Client: The target is a DUF1652 domain-containing protein from the Pseudomonas syringae group: MYSKPDLQRILETAFSPSRCECVMAANDTFSVKLLNPESGDLQLYVTGMPLSELSTSRSIARLVLSLKEQRDLMGQMELSMKRLG

The starting antibody Fv, numbered sequentially along each chain, is: VH: QVQLVQSGAEVKKPGSSVKVSCKASGGSISDDLVSWVRQAPGQGLEWMGWILPSRNLQNYAQKFQGRVIITADESSNTAYMELNSLKSEDTAVYYCAKLPIKEHKDKDGLTFSGMDIWGQGTMVTVSS VL: DIVLTQTPLSLPVSLGDQASISCRSSQSLVNSNGNNFLHWYLQKPGQSPKLLIYKASNRASGVPDRFSGSGSGTDFTLKISRVEAEDLGVYFCSQMFSVSTLTFGAGTKLELK

Here is the predicted structure of the unmutated complex.
């Protein structure tokens, strides 16, 4: 099992090039905020995830992949809106 | 023609939760954004968040992060908004609204043109 | 956050008057294609909001041509050429320049003198 500081470090390095701000809450939940590294614009913000999703290397990898897919879809919608209106 | 029908008025105590439903007829909500907007008595409109049901993708206004959960059940063509840890300042009419996504195949993109269909509103009163 | 400032907050009129409502954005709402992500809604007394104008100048289906929207970037105007009784209510501007945020102006109440 990973420590909370180790989990924070893993998550904060997992989303390159996005900057990741994560918070480990006292109620055994966590949040992830993904930001554009140049502009600082918000790309994705998910709160209230159970800390149990970070219990194994496999569950962490699944979570990271899922959050990347959500970020990418939000980004695709955003670019389409700005390009086409 | 699409219509959105919301669940009935609710009276809640502080600290409790409320879950408002928004059922669509005459068309699917699966591929459009379903947005939630509230209006306190005598006040303006306040956006709470949206869901894209076909992708189970939610987005929330920062003010409501951590207290609001927006979900959808595509099989019943129904969206839901749950607001937790209610306070007296949460007393408001809660609206769902459809925000169509239009695909432009010739330009390979999507566009949005405002919230065109609104539910009738659900009054939620939070009092001790 | 993008702040929308509506003026006036209250607009007393007589039927048949021309009315003009302003919405100013703290940031530009125009994209590279010239589309403005500014919309107008009318909420009549006791009713849900109804979309009037989308993308600054386009009338929604069923909206009479006495309603017109104009402006670009940060300054937008809704005009009613001849106010009718059914036009009374509160007008809101709204923006969705980013899919991640949607905001409203405070509203302009169109009411009889």
């Amino acid at each position: 099992m990973y420590s909370k500081p180790d989990l924070q470090r893993i998550l904060e390095t997992a989303f390159s090039p996005s900057r990741c701000e994560c918070v480990m809450a006292a109620n055994d939940t966590f949040s992830v905020k993904l930001l554009n590294p140049e502009s600082g614009d918000l790309q994705l913000y998910v709160t209230g995830m159970p800390l149990s999703e970070l219990s194994t290397s496999r569950s962490i990898a699944r979570l990271v992949l899922s959050l990347k897919e959500q970020r990418d879809l939000m980004g695709q919608m955003e670019l389409s809106m700005k390009r086409l209106g | 023609q699409v219509q959105l029908v919301q669940s009935g008025a609710e009276v809640k105590k502080p600290g409790s939760s409320v879950k408002v439903s928004c059922k669509a007829s005459g068309g699917s909500i699966s591929d459009d954004l379903v947005s939630w907007v509230r209006q306190a008595p005598g006040q303006g409109l306040e956006w709470m968040g949206w869901i894209l049901p076909s992708r189970n993708l939610q987005n929330y206004a920062q003010k409501f992060q951590g207290r609001v959960i927006i979900t959808a059940d595509e099989s019943s063509n129904t969206a839901y908004m749950e607001l937790n840890s209610l306070k007296s300042e949460d007393t408001a009419v809660y609206y769902c609204a459809k925000l169509p996504i239009k695909e432009h195949k010739d330009k390979d993109g999507l566009t949005f043109s405002g919230m065109d269909i609104w539910g009738q509103g659900t009054m939620v009163t939070v009092s001790s | 956050d993008i702040v929308l400032t509506q003026t006036p907050l209250s607009l007393p009129v007589s039927l048949g008057d021309q009315a003009s409502i302003s919405c100013r954005s703290s940031q530009s709402l125009v994209n590279s294609n010239g589309n403005n992500f500014l919309h107008w809604y009318l909420q009549k007394p006791g009713q849900s909001p109804k979309l009037l104008i989308y993308k600054a100048s386009n009338r929604a289906s069923g909206v009479p041509d006495r309603f017109s929207g104009s402006g670009s970037g940060t300054d937008f105007t809704l005009k009613i050429s001849r106010v009718e009784a059914e036009d009374l209510g509160v007008y809101f501007c709204s923006q969705m320049f980013s899919v991640s945020t949607l905001t409203f102006g405070a509203g302009t109440k169109l009411e009889l003198k």

Consultant: All structures and binding effects here are model predictions, not experimental findings.

Client: Does VL N33L hold onto the target as well as the starting design?

Consultant: Yes, about as well, by prediction. In CDR-L1, asparagine hydrogen-bonds to the backbone of target R83, whereas leucine rests against R83 and L84. Nonpolar contact may make up for the lost bond. The starting design stays.

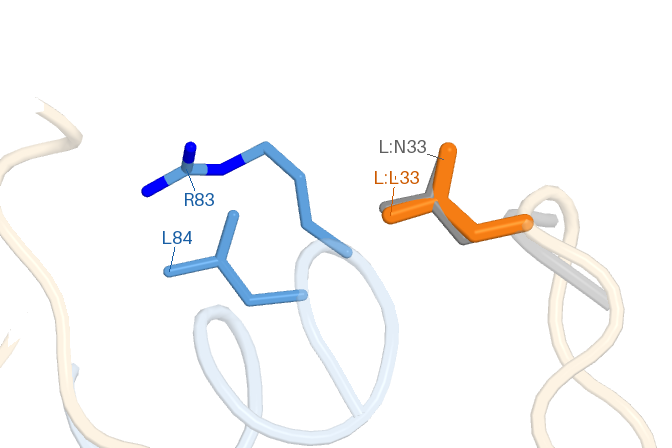
VL N33L near target R83 and L84, with the old binder laid onto the new pose, the old side chain gray, the new one orange and the target blue. Dashes in these pictures mark polar contacts in a single prediction; the discussion ignores those that don't recur across predictions.

Client: Is VH L57D a gain or a loss for binding?

Consultant: A large predicted loss. This CDR-H2 leucine lies against target Q70, L73 and M74. With aspartate, the complex cannot be placed reliably, so its contacts are unknown. A short, charged side chain probably suits that largely nonpolar helix face poorly.

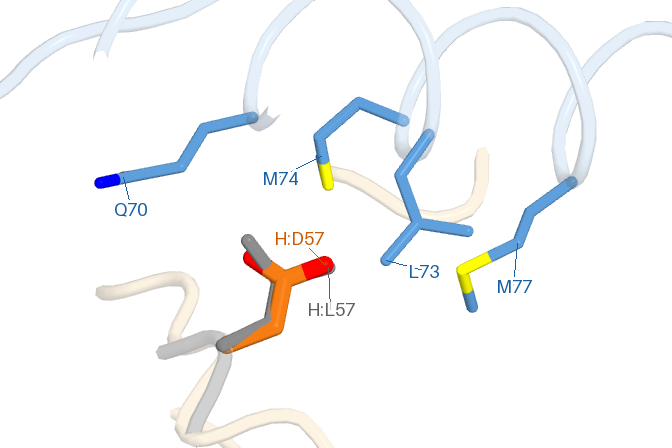
VH L57D laid onto the earlier design's pose, with target Q70, L73, M74 and M77.

Client: Tell me what VH L110N does to affinity.

Consultant: It lowers the predicted affinity. The CDR-H3 leucine only grazes target M77, S80, M81 and L84, and asparagine makes no consistent contact. The pose shifts: VH I101 reaches M81, but VH F112 leaves M77 and M81, and VH K107 leaves L84. The leucine may help position the loop.

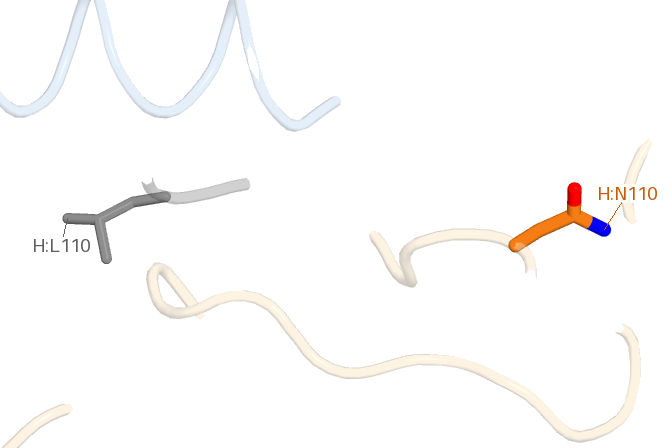
VH L110N, with the old binder laid onto the new pose and no target residue close enough to draw.

Client: Does VL S100R retain less affinity than the best design so far?

Consultant: No, it is predicted to hold more. The CDR-L3 serine just brushes target M74 and E78. Arginine lies along M74 and Q43 and hydrogen-bonds to the Q43 backbone, while VH Q65 gains contact with target T47. Its length and polar tip apparently let it span from helix to strand. This mutant becomes the best design so far.

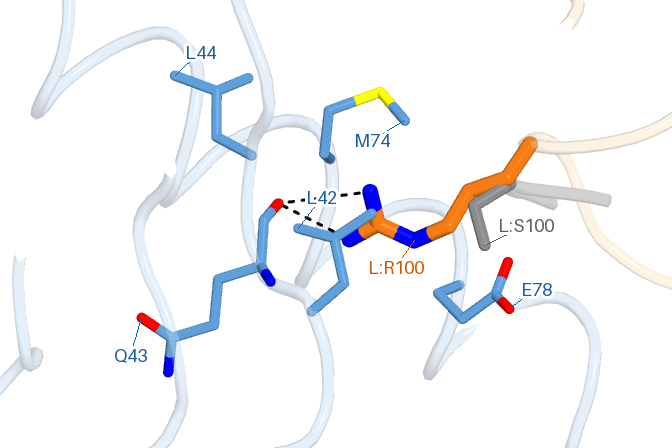
VL S100R with target L42, Q43, L44, M74 and E78.

Client: Which direction does affinity move with VL S98R?

Consultant: It stays about level in the prediction. The CDR-L3 serine hydrogen-bonds to target E78, while arginine only skims E78 and M81, forming no salt bridge despite its charge. A new backbone hydrogen bond between VL S32 and target K82 may compensate. The change is not kept.

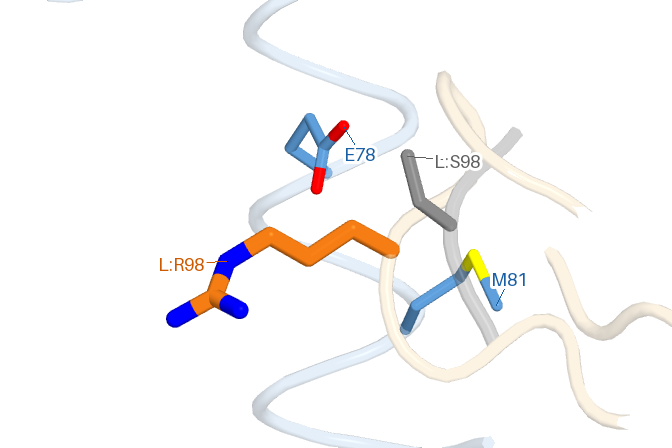
VL S98R with target E78 and M81.

Client: Does VH D108N hold on as well as the best design so far?

Consultant: Yes, about as well, as modelled, and it is set aside. In CDR-H3, aspartate grazes target S80, and asparagine grazes S80 and L84, so the charge seems dispensable. Elsewhere, VH Q65 and VL S32 gain hydrogen bonds to the backbone of target Y45 and K82 respectively, and VL N35 switches its bond from L84 to G85.

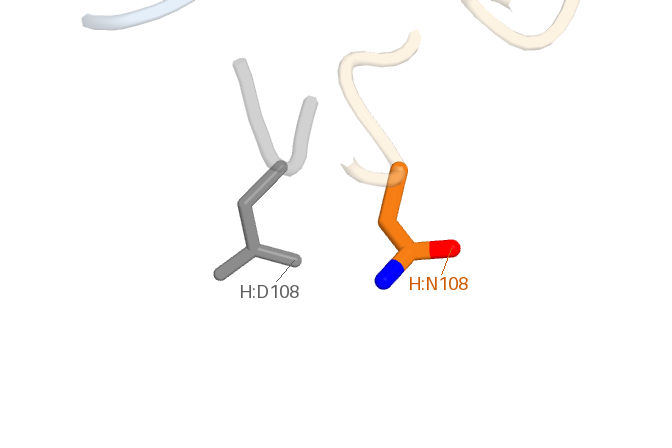
VH D108N, with no target residue close enough to draw.

Client: Is VH L57R a gain or a loss?

Consultant: A predicted loss. Arginine meets the same target residues as leucine, Q70, L73 and M74, so the contacts alone do not explain it. Taken with the aspartate mutant, it suggests that this patch prefers a hydrophobic side chain to either charge.

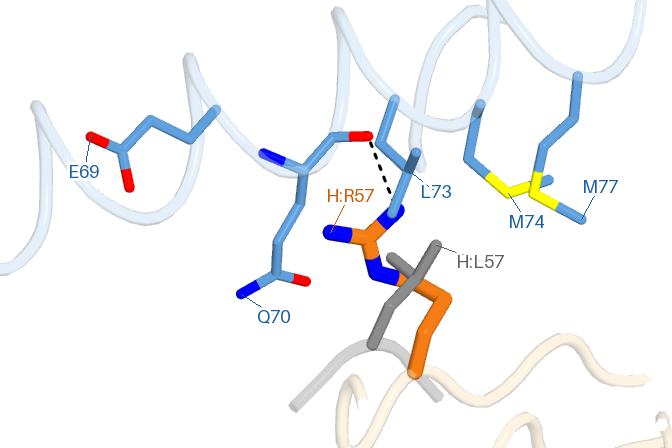
VH L57R with target E69, Q70, L73, M74 and M77.

Client: What does VH H104Y do to affinity?

Consultant: It leaves predicted affinity essentially unchanged. Either ring at this CDR-H3 position leans on target L84, so the larger one seems to add little. VL S32 and VL N35 gain hydrogen bonds to the backbone of target K82 and G85 respectively, without evident benefit. Histidine stays.

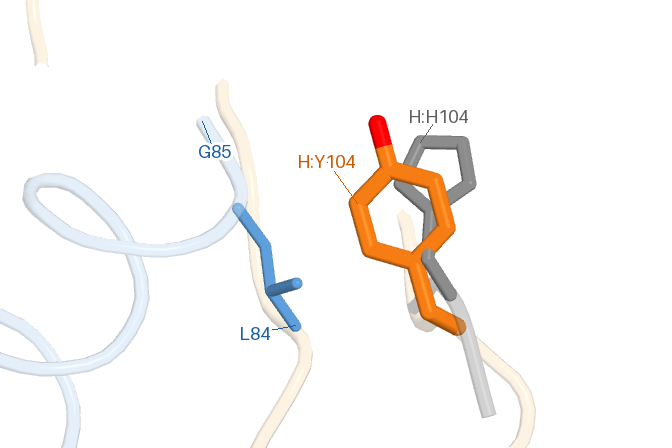
VH H104Y with target L84 and G85.

Client: Does VH D108H retain less affinity than the best design so far?

Consultant: No, it is expected to retain about the same, and it is not adopted. A glancing contact with target S80 becomes one with L84. VH K107 leaves L84, VL N35 moves its bond from L84 to G85, and VL S32 bonds to target K82. The position appears too peripheral for its side chain to matter much.

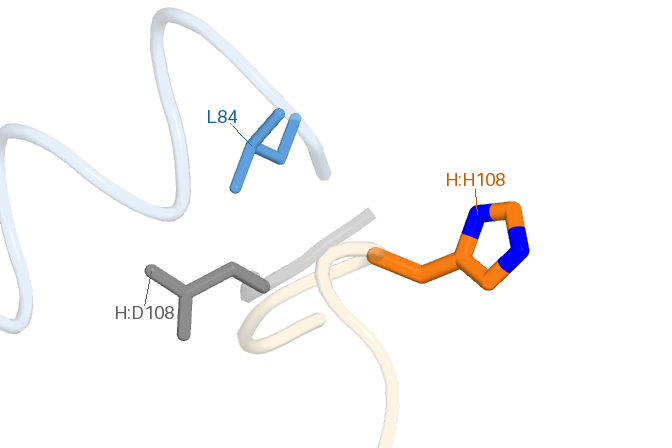
VH D108H with target L84.

Client: Which way does affinity move with VL N35Y?

Consultant: Downward, by prediction. The CDR-L1 asparagine hydrogen-bonds to the backbone of target L84 and touches G85. Tyrosine only rests against L84, and VH T111 and VL F37 also lose contact with G85. The bulky ring probably disturbs the fit around the end of the target chain.

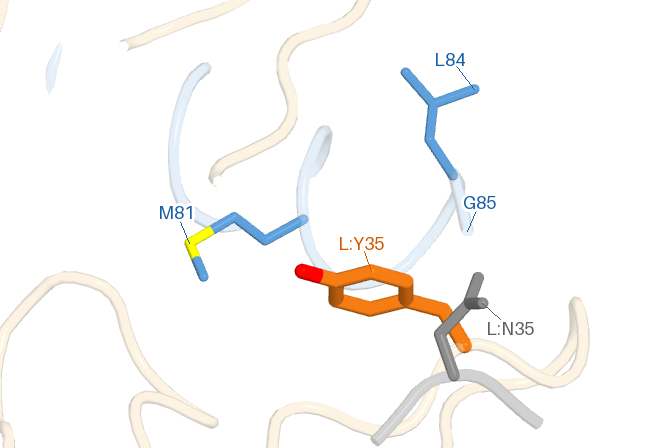
VL N35Y with target M81, L84 and G85.

Client: Does VL R100L hold on as well as the best design so far?

Consultant: No, it is predicted to hold on far less well. Leucine keeps contact with target Q43 and M74 and adds L42, but cannot make arginine's hydrogen bond to the Q43 backbone. Nonpolar bulk seems a poor substitute for a long, positively charged hydrogen-bond donor here.

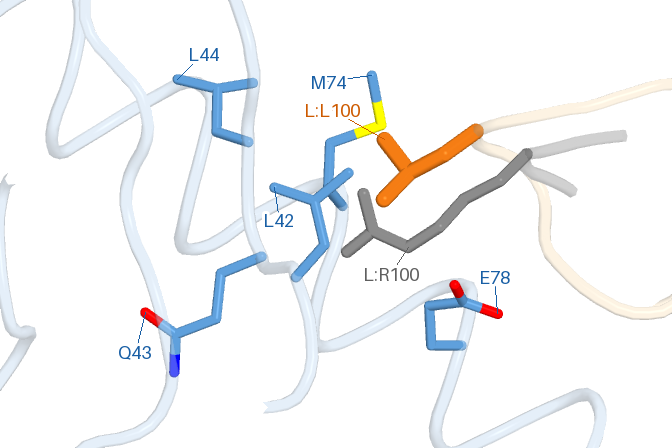
VL R100L with target L42, Q43, L44, M74 and E78.

Client: Is VL S98D a gain or a loss?

Consultant: Seemingly neither; the prediction is a wash. Serine's hydrogen bond to target E78 gives way to a like charge beside it, and VL V99 loses its backbone bond to E78. However, VL R100 forms a salt bridge with E78, and VL S32 bonds to target K82, which may offset the cost. Serine stays.

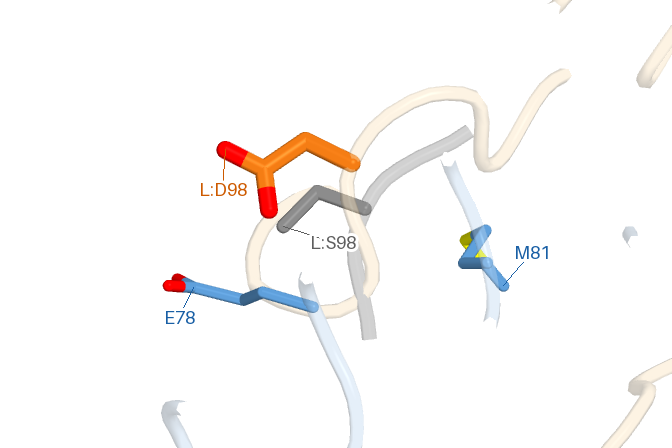
VL S98D with target E78 and M81.

Client: Tell me what VH H104Q does to affinity.

Consultant: It leaves computed affinity much the same, and it is not carried forward. Histidine's contact with target L84 becomes a hydrogen bond to the L84 backbone and contact with G85. VL N35 moves its own bond from L84 to G85, and VL S32 bonds to target K82. An amide appears to serve as well as a ring.

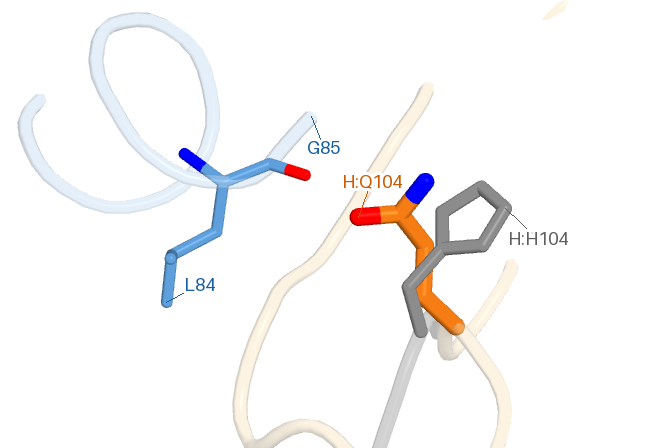
VH H104Q with target L84 and G85.

Client: Does VH R55H retain less affinity than the best design so far?

Consultant: No, the prediction gives it more. Both residues at this CDR-H2 position touch target L73, but with histidine the binder's backbone also hydrogen-bonds to Q70. VH Q58 now meets target V46 and bonds to the T47 backbone, and VH Y60 meets Y45. In exchange, VH Q65 leaves T47, and VL S98 and VL V99 lose their bonds to E78. The more compact residue may let CDR-H2 settle against both helix and strand. This becomes the best design so far.

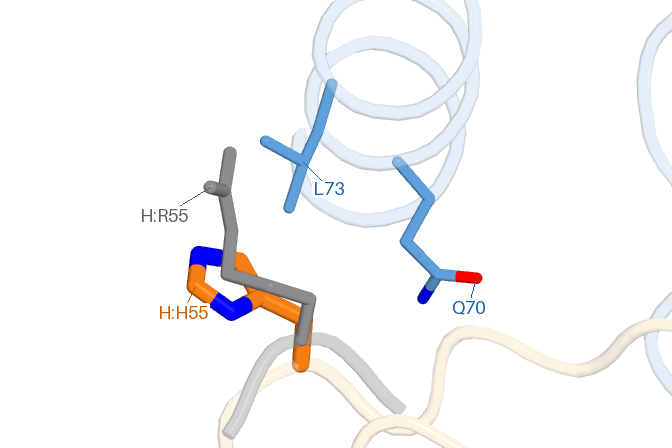
VH R55H with target Q70 and L73, the old binder laid onto the new pose.

Client: Which direction does affinity move with VH F112I?

Consultant: It stays roughly put, as modelled. The CDR-H3 phenylalanine contacts target M77 and M81, and isoleucine keeps only M81. A smaller hydrophobic side chain seems sufficient, though it offers no advantage, so phenylalanine stays.

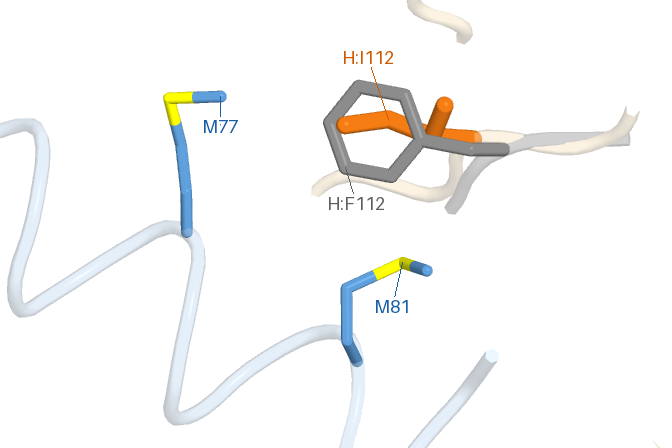
VH F112I with target M77 and M81.

Client: Which design is best overall?

Consultant: The one carrying VL S100R/VH R55H. Its predicted binding is far better than the start's, and its interface is modelled with confidence. Its sequence is: VH: QVQLVQSGAEVKKPGSSVKVSCKASGGSISDDLVSWVRQAPGQGLEWMGWILPSHNLQNYAQKFQGRVIITADESSNTAYMELNSLKSEDTAVYYCAKLPIKEHKDKDGLTFSGMDIWGQGTMVTVSS VL: DIVLTQTPLSLPVSLGDQASISCRSSQSLVNSNGNNFLHWYLQKPGQSPKLLIYKASNRASGVPDRFSGSGSGTDFTLKISRVEAEDLGVYFCSQMFSVRTLTFGAGTKLELK

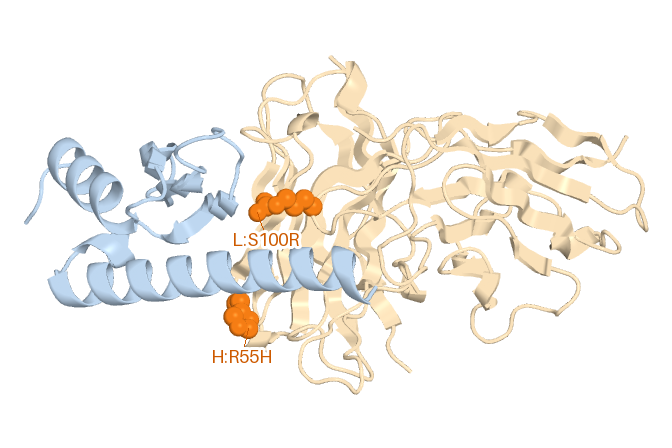
The whole final complex, with the target pale blue, the binder pale orange and the side chains that differ from the start as orange spheres.

Client: What does this target want from a binder?

Consultant: The predictions favor hydrophobic cover for the helix face bearing target L73, M74, M77 and M81. VH W50, VH L57, VH F112, VL F37 and VL V99 supply it, although only VH 57 and VH 112 are varied here. Leucine is preferred at VH 57, while phenylalanine or isoleucine serves at VH 112.

Around that face, they favor hydrogen bonds to the target's backbone. Arginine at VL 100 reaches target L42 and Q43 in the final model and also pairs with E78. A small amide at VL 35 suits target L84 and G85. Histidine at VH 55 comes with additional contacts along target Y45 to T47.

VL 33, VL 98, VH 104 and VH 108 tolerate the changes tried. The predictions argue against either charge at VH 57, asparagine in place of leucine at VH 110, a bulky ring at VL 35 and, especially, leucine in place of arginine at VL 100.